# Fitting a nanobody to a DUF1048 domain-containing protein

How does a binder grip a surface that mixes charged groups with oily ones? The site on this target, a DUF1048 domain-containing protein, is mostly helical, with aspartates and arginines set among aliphatic and aromatic side chains. Covering nonpolar surface is generally favorable, but taking water away from a charge is costly unless a polar partner replaces it.

Target sequence: MTAKWIEAITGSLEQKKQYRQDMARIAALPPAYREAATAVNRYLTYSSGFTDGETLARMVTDHADLWERAALDGTPVRDVVGEDPVAFAEDFARAYAGKEWIDKERARLRAAIDDASRRDGAS

Starting nanobody: DVQLVESGGGLVQPGGSLRLSCAASGFTFSSKIMGWFRQAPGKEREFIGAIYPGGSNTFYAVSVKGRFTISRDNSKNTLYLQMNSLRPEDTAVYYCAAYKGYGLFSPEAYEYWGQGTLVTVSS

All structures and outcomes here are computed from predicted models of the interface, and none is measured. Residues are numbered sequentially along each chain, without an antibody numbering scheme. Each round edits the parent sequence, the best design so far.

## Round 1: P53H

The starting nanobody has no reliable placement on the target. What happens when its CDR2 residue Pro53 becomes histidine?

Result: The variant ranks lower and is set aside. Its placement is also uncertain, so contacts cannot explain the difference.

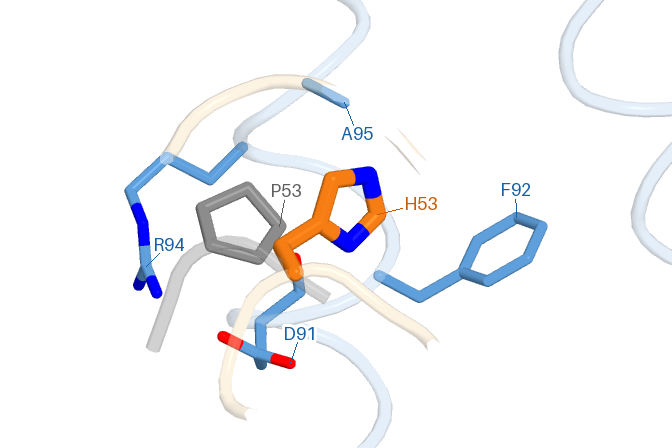
P53H near target Asp91, Arg94 and Ala95, with the old side chain gray, the new one orange and target residues blue. Each close-up shows one of several predicted models, with close polar atoms joined by dashes; the description keeps to bonds found in a majority of the models.

## Round 2: Y52P

Neighboring binder residue Tyr52 likewise has no dependable contacts. How does proline fare here?

Result: Y52P is predicted to improve binding and enters the parent sequence. A defined pose appears, with Pro52 against target Asp91. Proline restricts the backbone and may hold CDR2 in a suitable shape, though removing the bulky ring could also matter.

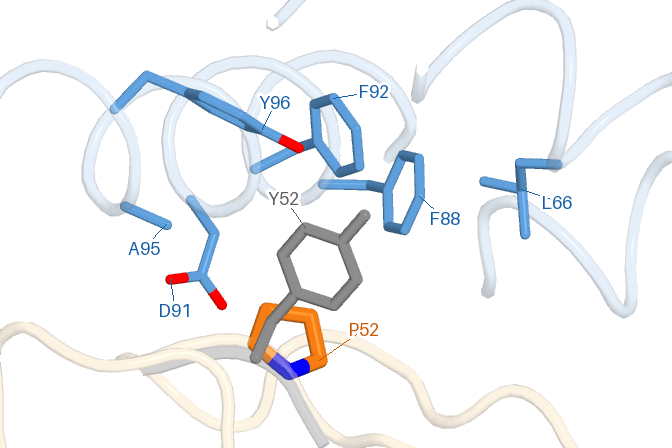
Y52P with target Phe88, Asp91, Phe92 and Ala95.

## Round 3: Y99T and G101Y

In the binder's CDR3, Tyr99 hydrogen-bonds to target Asp62, while Gly101 grazes target Arg58 and Asp62. What if they become threonine and tyrosine, respectively?

Result: The pair ranks higher, and both edits carry forward. Thr99 has no consistent partner, but Tyr101 lies against target Arg58, Ala95 and Tyr96. The nanobody shifts: its Tyr102 meets target Phe92 and Ala95 and makes a backbone hydrogen bond to Tyr96. Binder Ile33 and Pro53 leave target Ala95, and Pro52 leaves Asp91. Added aromatic packing may outweigh these losses, but neither edit can be credited alone.

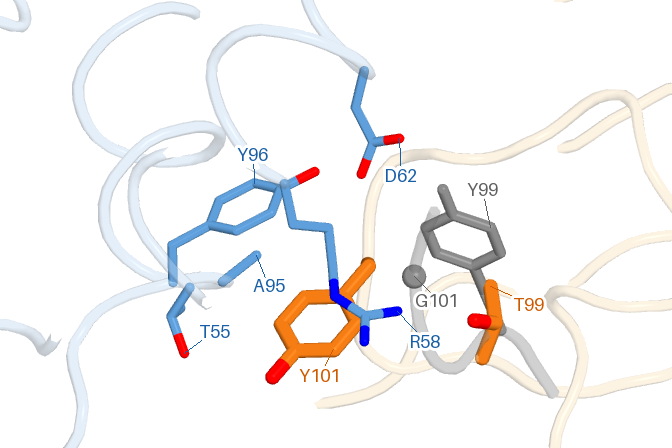
Y99T and G101Y near target Arg58, Asp62, Ala95 and Tyr96, with the old binder laid onto the new pose.

## Round 4: N57F

Binder Asn57, in CDR2, hydrogen-bonds to the backbone of target Val80. What does phenylalanine do in its place?

Result: It is predicted to impair binding greatly, so Asn57 stays. The ring rests on target Phe88. Binder Ile33 gains contact with target Ala95 as Tyr101 loses it, and binder Pro52 and Gly54 engage target Asp91. These gains apparently cannot replace the asparagine's hydrogen bond.

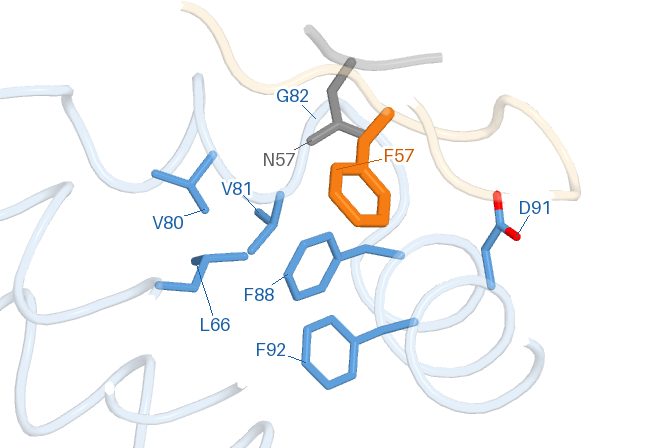
N57F beside target Val80, Val81, Gly82 and Phe88.

## Round 5: P52Y

In the parent sequence, Pro52 makes no lasting contact with the target. What follows from restoring tyrosine?

Result: The reversion ranks far lower and is dropped. The nanobody no longer has a clear placement. As in round 2, proline seems to matter through loop shape or compactness, even without direct contact.

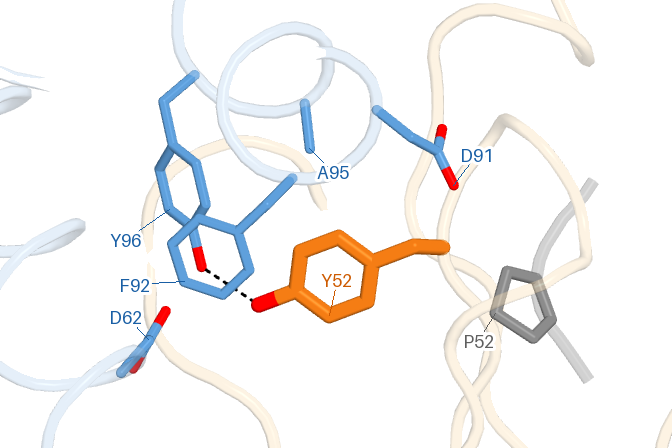
P52Y with target Asp91, Phe92, Ala95 and Tyr96.

## Round 6: F105E

Phe105, in the binder's CDR3, leans on target Leu66 and Arg69. How does glutamate compare?

Result: Predicted binding is sharply diminished, and Phe105 remains. No dependable pose emerges. Glutamate could in principle pair with the arginine, but probably cannot replace a ring covering leucine and the arginine's hydrocarbon stem.

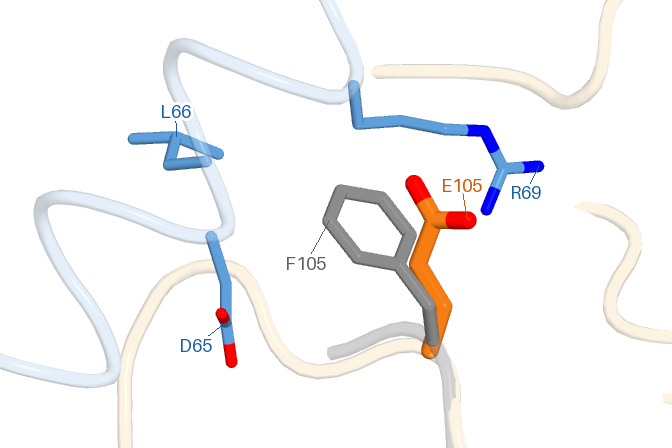
F105E laid onto the parent's pose, near target Asp65, Leu66 and Arg69.

## Round 7: L104P

The binder's CDR3 residue Leu104 only brushes target Leu66. What is the effect of proline here?

Result: This variant ranks far lower, leaving the parent sequence unchanged. Its position on the target is unresolved. So light a contact hardly explains the loss; proline may instead distort the loop.

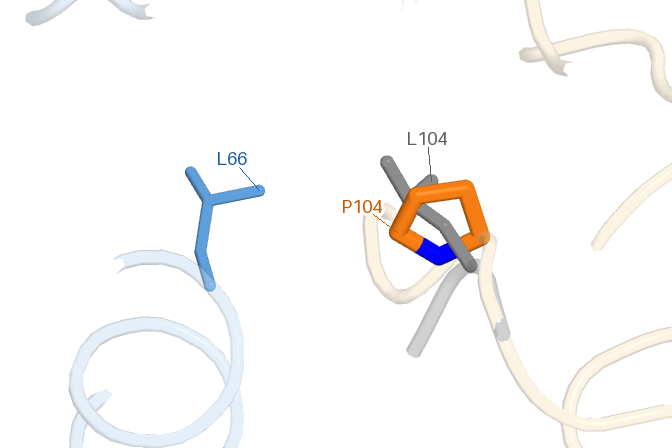
L104P laid onto the parent's pose, beside target Leu66.

## Round 8: N57I

What if binder Asn57, with its hydrogen bond to the target's Val80 backbone, becomes isoleucine?

Result: N57I is predicted to impair binding severely and is discarded. The model finds no convincing placement. Isoleucine and phenylalanine differ in size but both lack a polar group, suggesting that the amide is what counts.

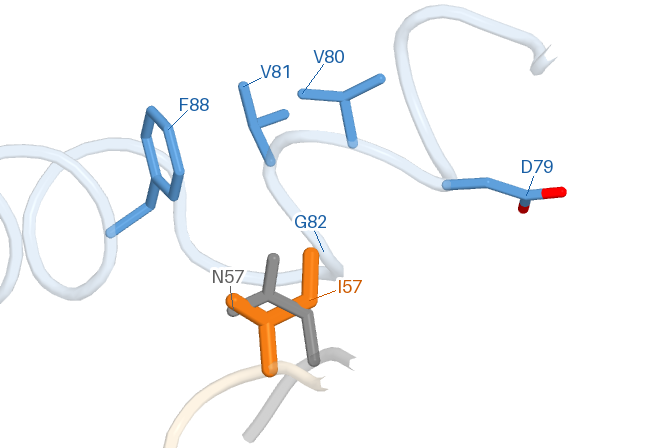
N57I near target Asp79, Val80, Val81 and Phe88.

## Round 9: Y101Q and Y102R

Binder Tyr101 touches target Arg58, Ala95 and Tyr96. Its CDR3 neighbor Tyr102 contacts target Phe92, Ala95 and Tyr96, with a backbone hydrogen bond to the last. How do glutamine and arginine serve in their places?

Result: Together they rank far lower, and both tyrosines stay. The pose becomes uncertain. Losing aromatic cover over a nonpolar patch is a plausible cause, though the edits' effects cannot be separated.

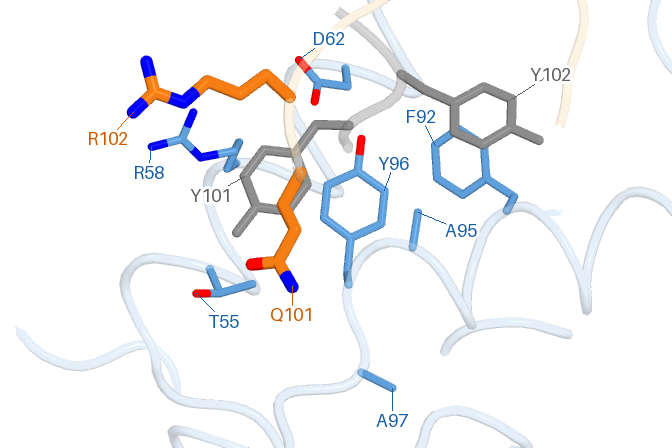
Y101Q and Y102R laid onto the parent's pose, near target Arg58, Phe92, Ala95 and Tyr96.

## Round 10: G103F

Gly103, in the binder's CDR3, makes glancing contact with target Asp62. What comes of giving it a phenylalanine side chain?

Result: The edit is predicted to diminish binding greatly and is not kept. No trustworthy pose remains. The ring may crowd the aspartate, or the loop may need glycine's backbone freedom.

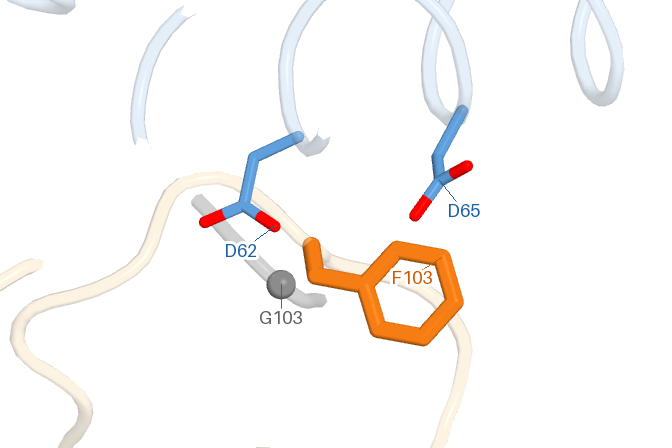
G103F beside target Asp62 and Asp65.

## Round 11: T99K

Binder Thr99, in CDR3, has no regular target partner. How does lysine fare?

Result: T99K is predicted to boost binding and joins the parent sequence. Lys99 lies against target Asp62 and forms a salt bridge with it, probably supplying reach and charge that threonine lacks. The pose shifts, bringing binder Ile33 onto target Phe92, Ala95 and Tyr96. Binder Phe59 leaves target Val80, and binder Tyr101 loses its packing against target Arg58 and Ala95.

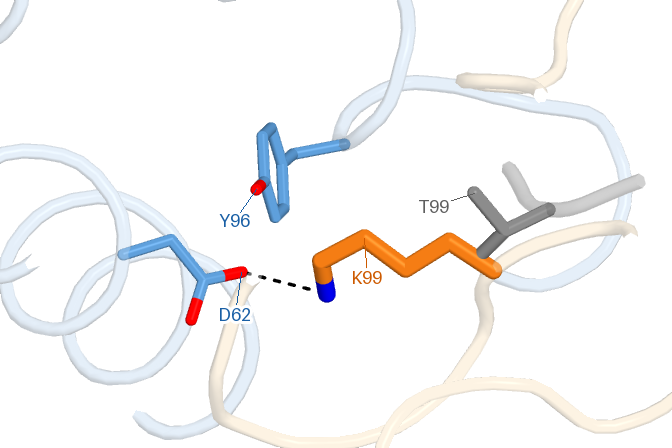
T99K with target Asp62 and Tyr96.

## Round 12: G55Y

The backbone of binder Gly55, in CDR2, hydrogen-bonds to target Asp91. What happens with tyrosine here?

Result: The design ranks far lower, so glycine is retained. Its placement is unclear. Glycine may permit a turn that points the backbone toward the aspartate.

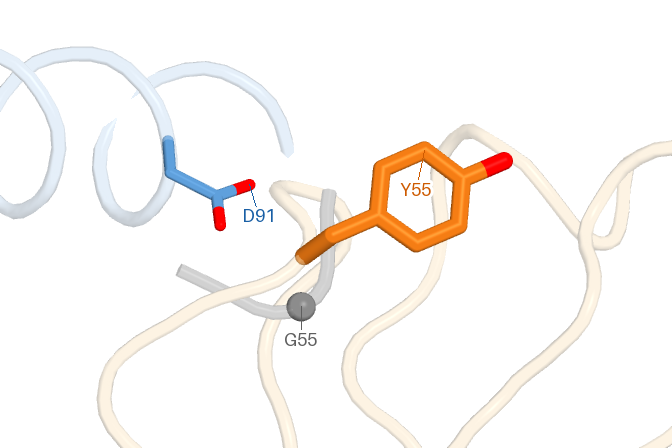
G55Y laid onto the parent's pose, beside target Asp91.

## Round 13: F105L

Binder Phe105 now rests against target Asp65, Leu66 and Arg69. How does leucine, also nonpolar, compare?

Result: Predicted binding is heavily impaired, and the edit is rejected. As with glutamate, no settled pose is found. Nonpolar character alone seems insufficient, pointing to a need for the broad, flat ring.

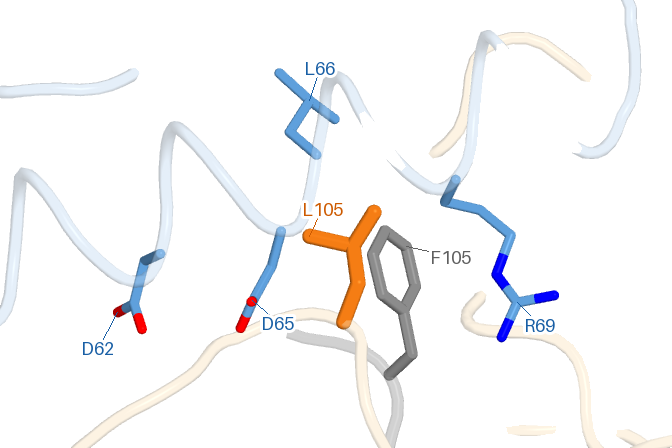
F105L near target Asp65, Leu66 and Arg69.

## Round 14: Y101R

Binder Tyr101 now only skims target Arg58 and Asp62. What does arginine do near these opposite charges?

Result: Y101R ranks far lower and is left behind. Arg101 sits close to target Arg58, so repulsion is a likely cause. Binder Ile33 also loses its packing against target Phe92 and Tyr96, as does binder Lys99 against Asp62.

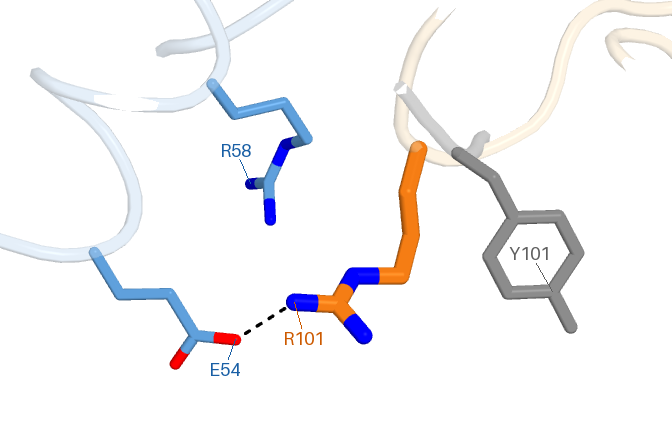
Y101R with target Glu54 and Arg58.

## Round 15: S56Y and L104N

Binder Ser56, in CDR2, nestles against target Asp91, hydrogen-bonding through both backbone and side chain. Binder Leu104 now lies on target Asp62 and Leu66. What if they become tyrosine and asparagine?

Result: The pair is predicted to diminish binding markedly, and neither edit is kept. Tyr56 retains the backbone bond to target Asp91, hydrogen-bonds to the target backbone at Glu83 and Asp84, and contacts Asp84, Ala87, Phe88 and Asp91. Asn104 has no stable partner. As the pose shifts, binder Tyr101 meets target Arg58 and Tyr96, and binder Tyr102 meets Phe92. Binder Ile33 leaves target Phe92 and Tyr96, and binder Pro53 leaves Asp91. Losing the serine's side-chain bond, the leucine's packing or both may be responsible.

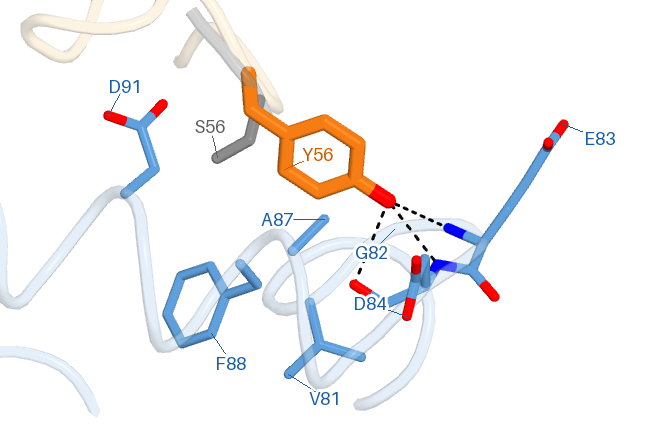
S56Y near target Glu83, Asp84, Ala87, Phe88 and Asp91.

## The design carrying Y52P, Y99K and G101Y

The best design comes from round 11. It ranks far higher than the start, and its interface is predicted with confidence.

Final sequence: DVQLVESGGGLVQPGGSLRLSCAASGFTFSSKIMGWFRQAPGKEREFIGAIPPGGSNTFYAVSVKGRFTISRDNSKNTLYLQMNSLRPEDTAVYYCAAKKYYGLFSPEAYEYWGQGTLVTVSS

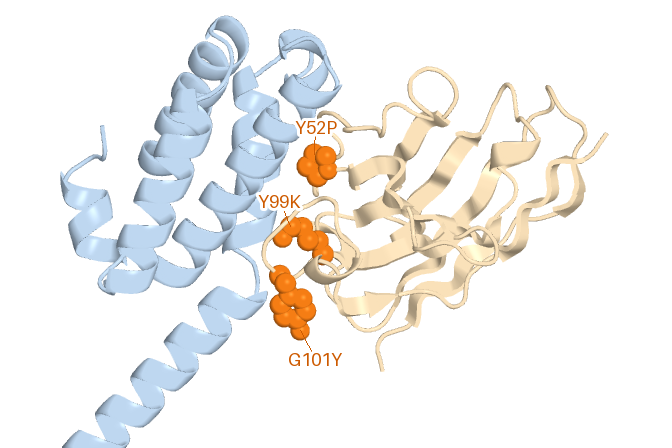
The whole final complex, with the target pale blue, the binder pale orange and side chains that differ from the start as orange spheres.

## What does this target want from a binder?

The predictions favor polar partners for the target's Asp62 and Asp91. Asp62 takes a long, positive side chain at binder position 99 and a backbone hydrogen bond from Gly103. Asp91 is held by a compact CDR2, where Pro52 and Pro53 pack while Gly54, Gly55 and Ser56 hydrogen-bond. Binder position 57 favors asparagine, which bonds to the target backbone at Asp79 and Val80.

Around these anchors, the models favor nonpolar cover. Binder Ile33 sits on target Phe92, Ala95 and Tyr96, while binder Phe59, Leu104 and Phe105 gather around target Leu66, with an aromatic ring preferred at 105. Binder Tyr102 lies along target Ala57, Arg58 and Thr61.

The predictions argue against bulky rings at binder positions 52, 55 and 103, nonpolar replacements at 57, proline at 104, and positive charge at 101, beside target Arg58. Added contacts do not guarantee a higher ranking, and a residue that scarcely touches the target may still be important.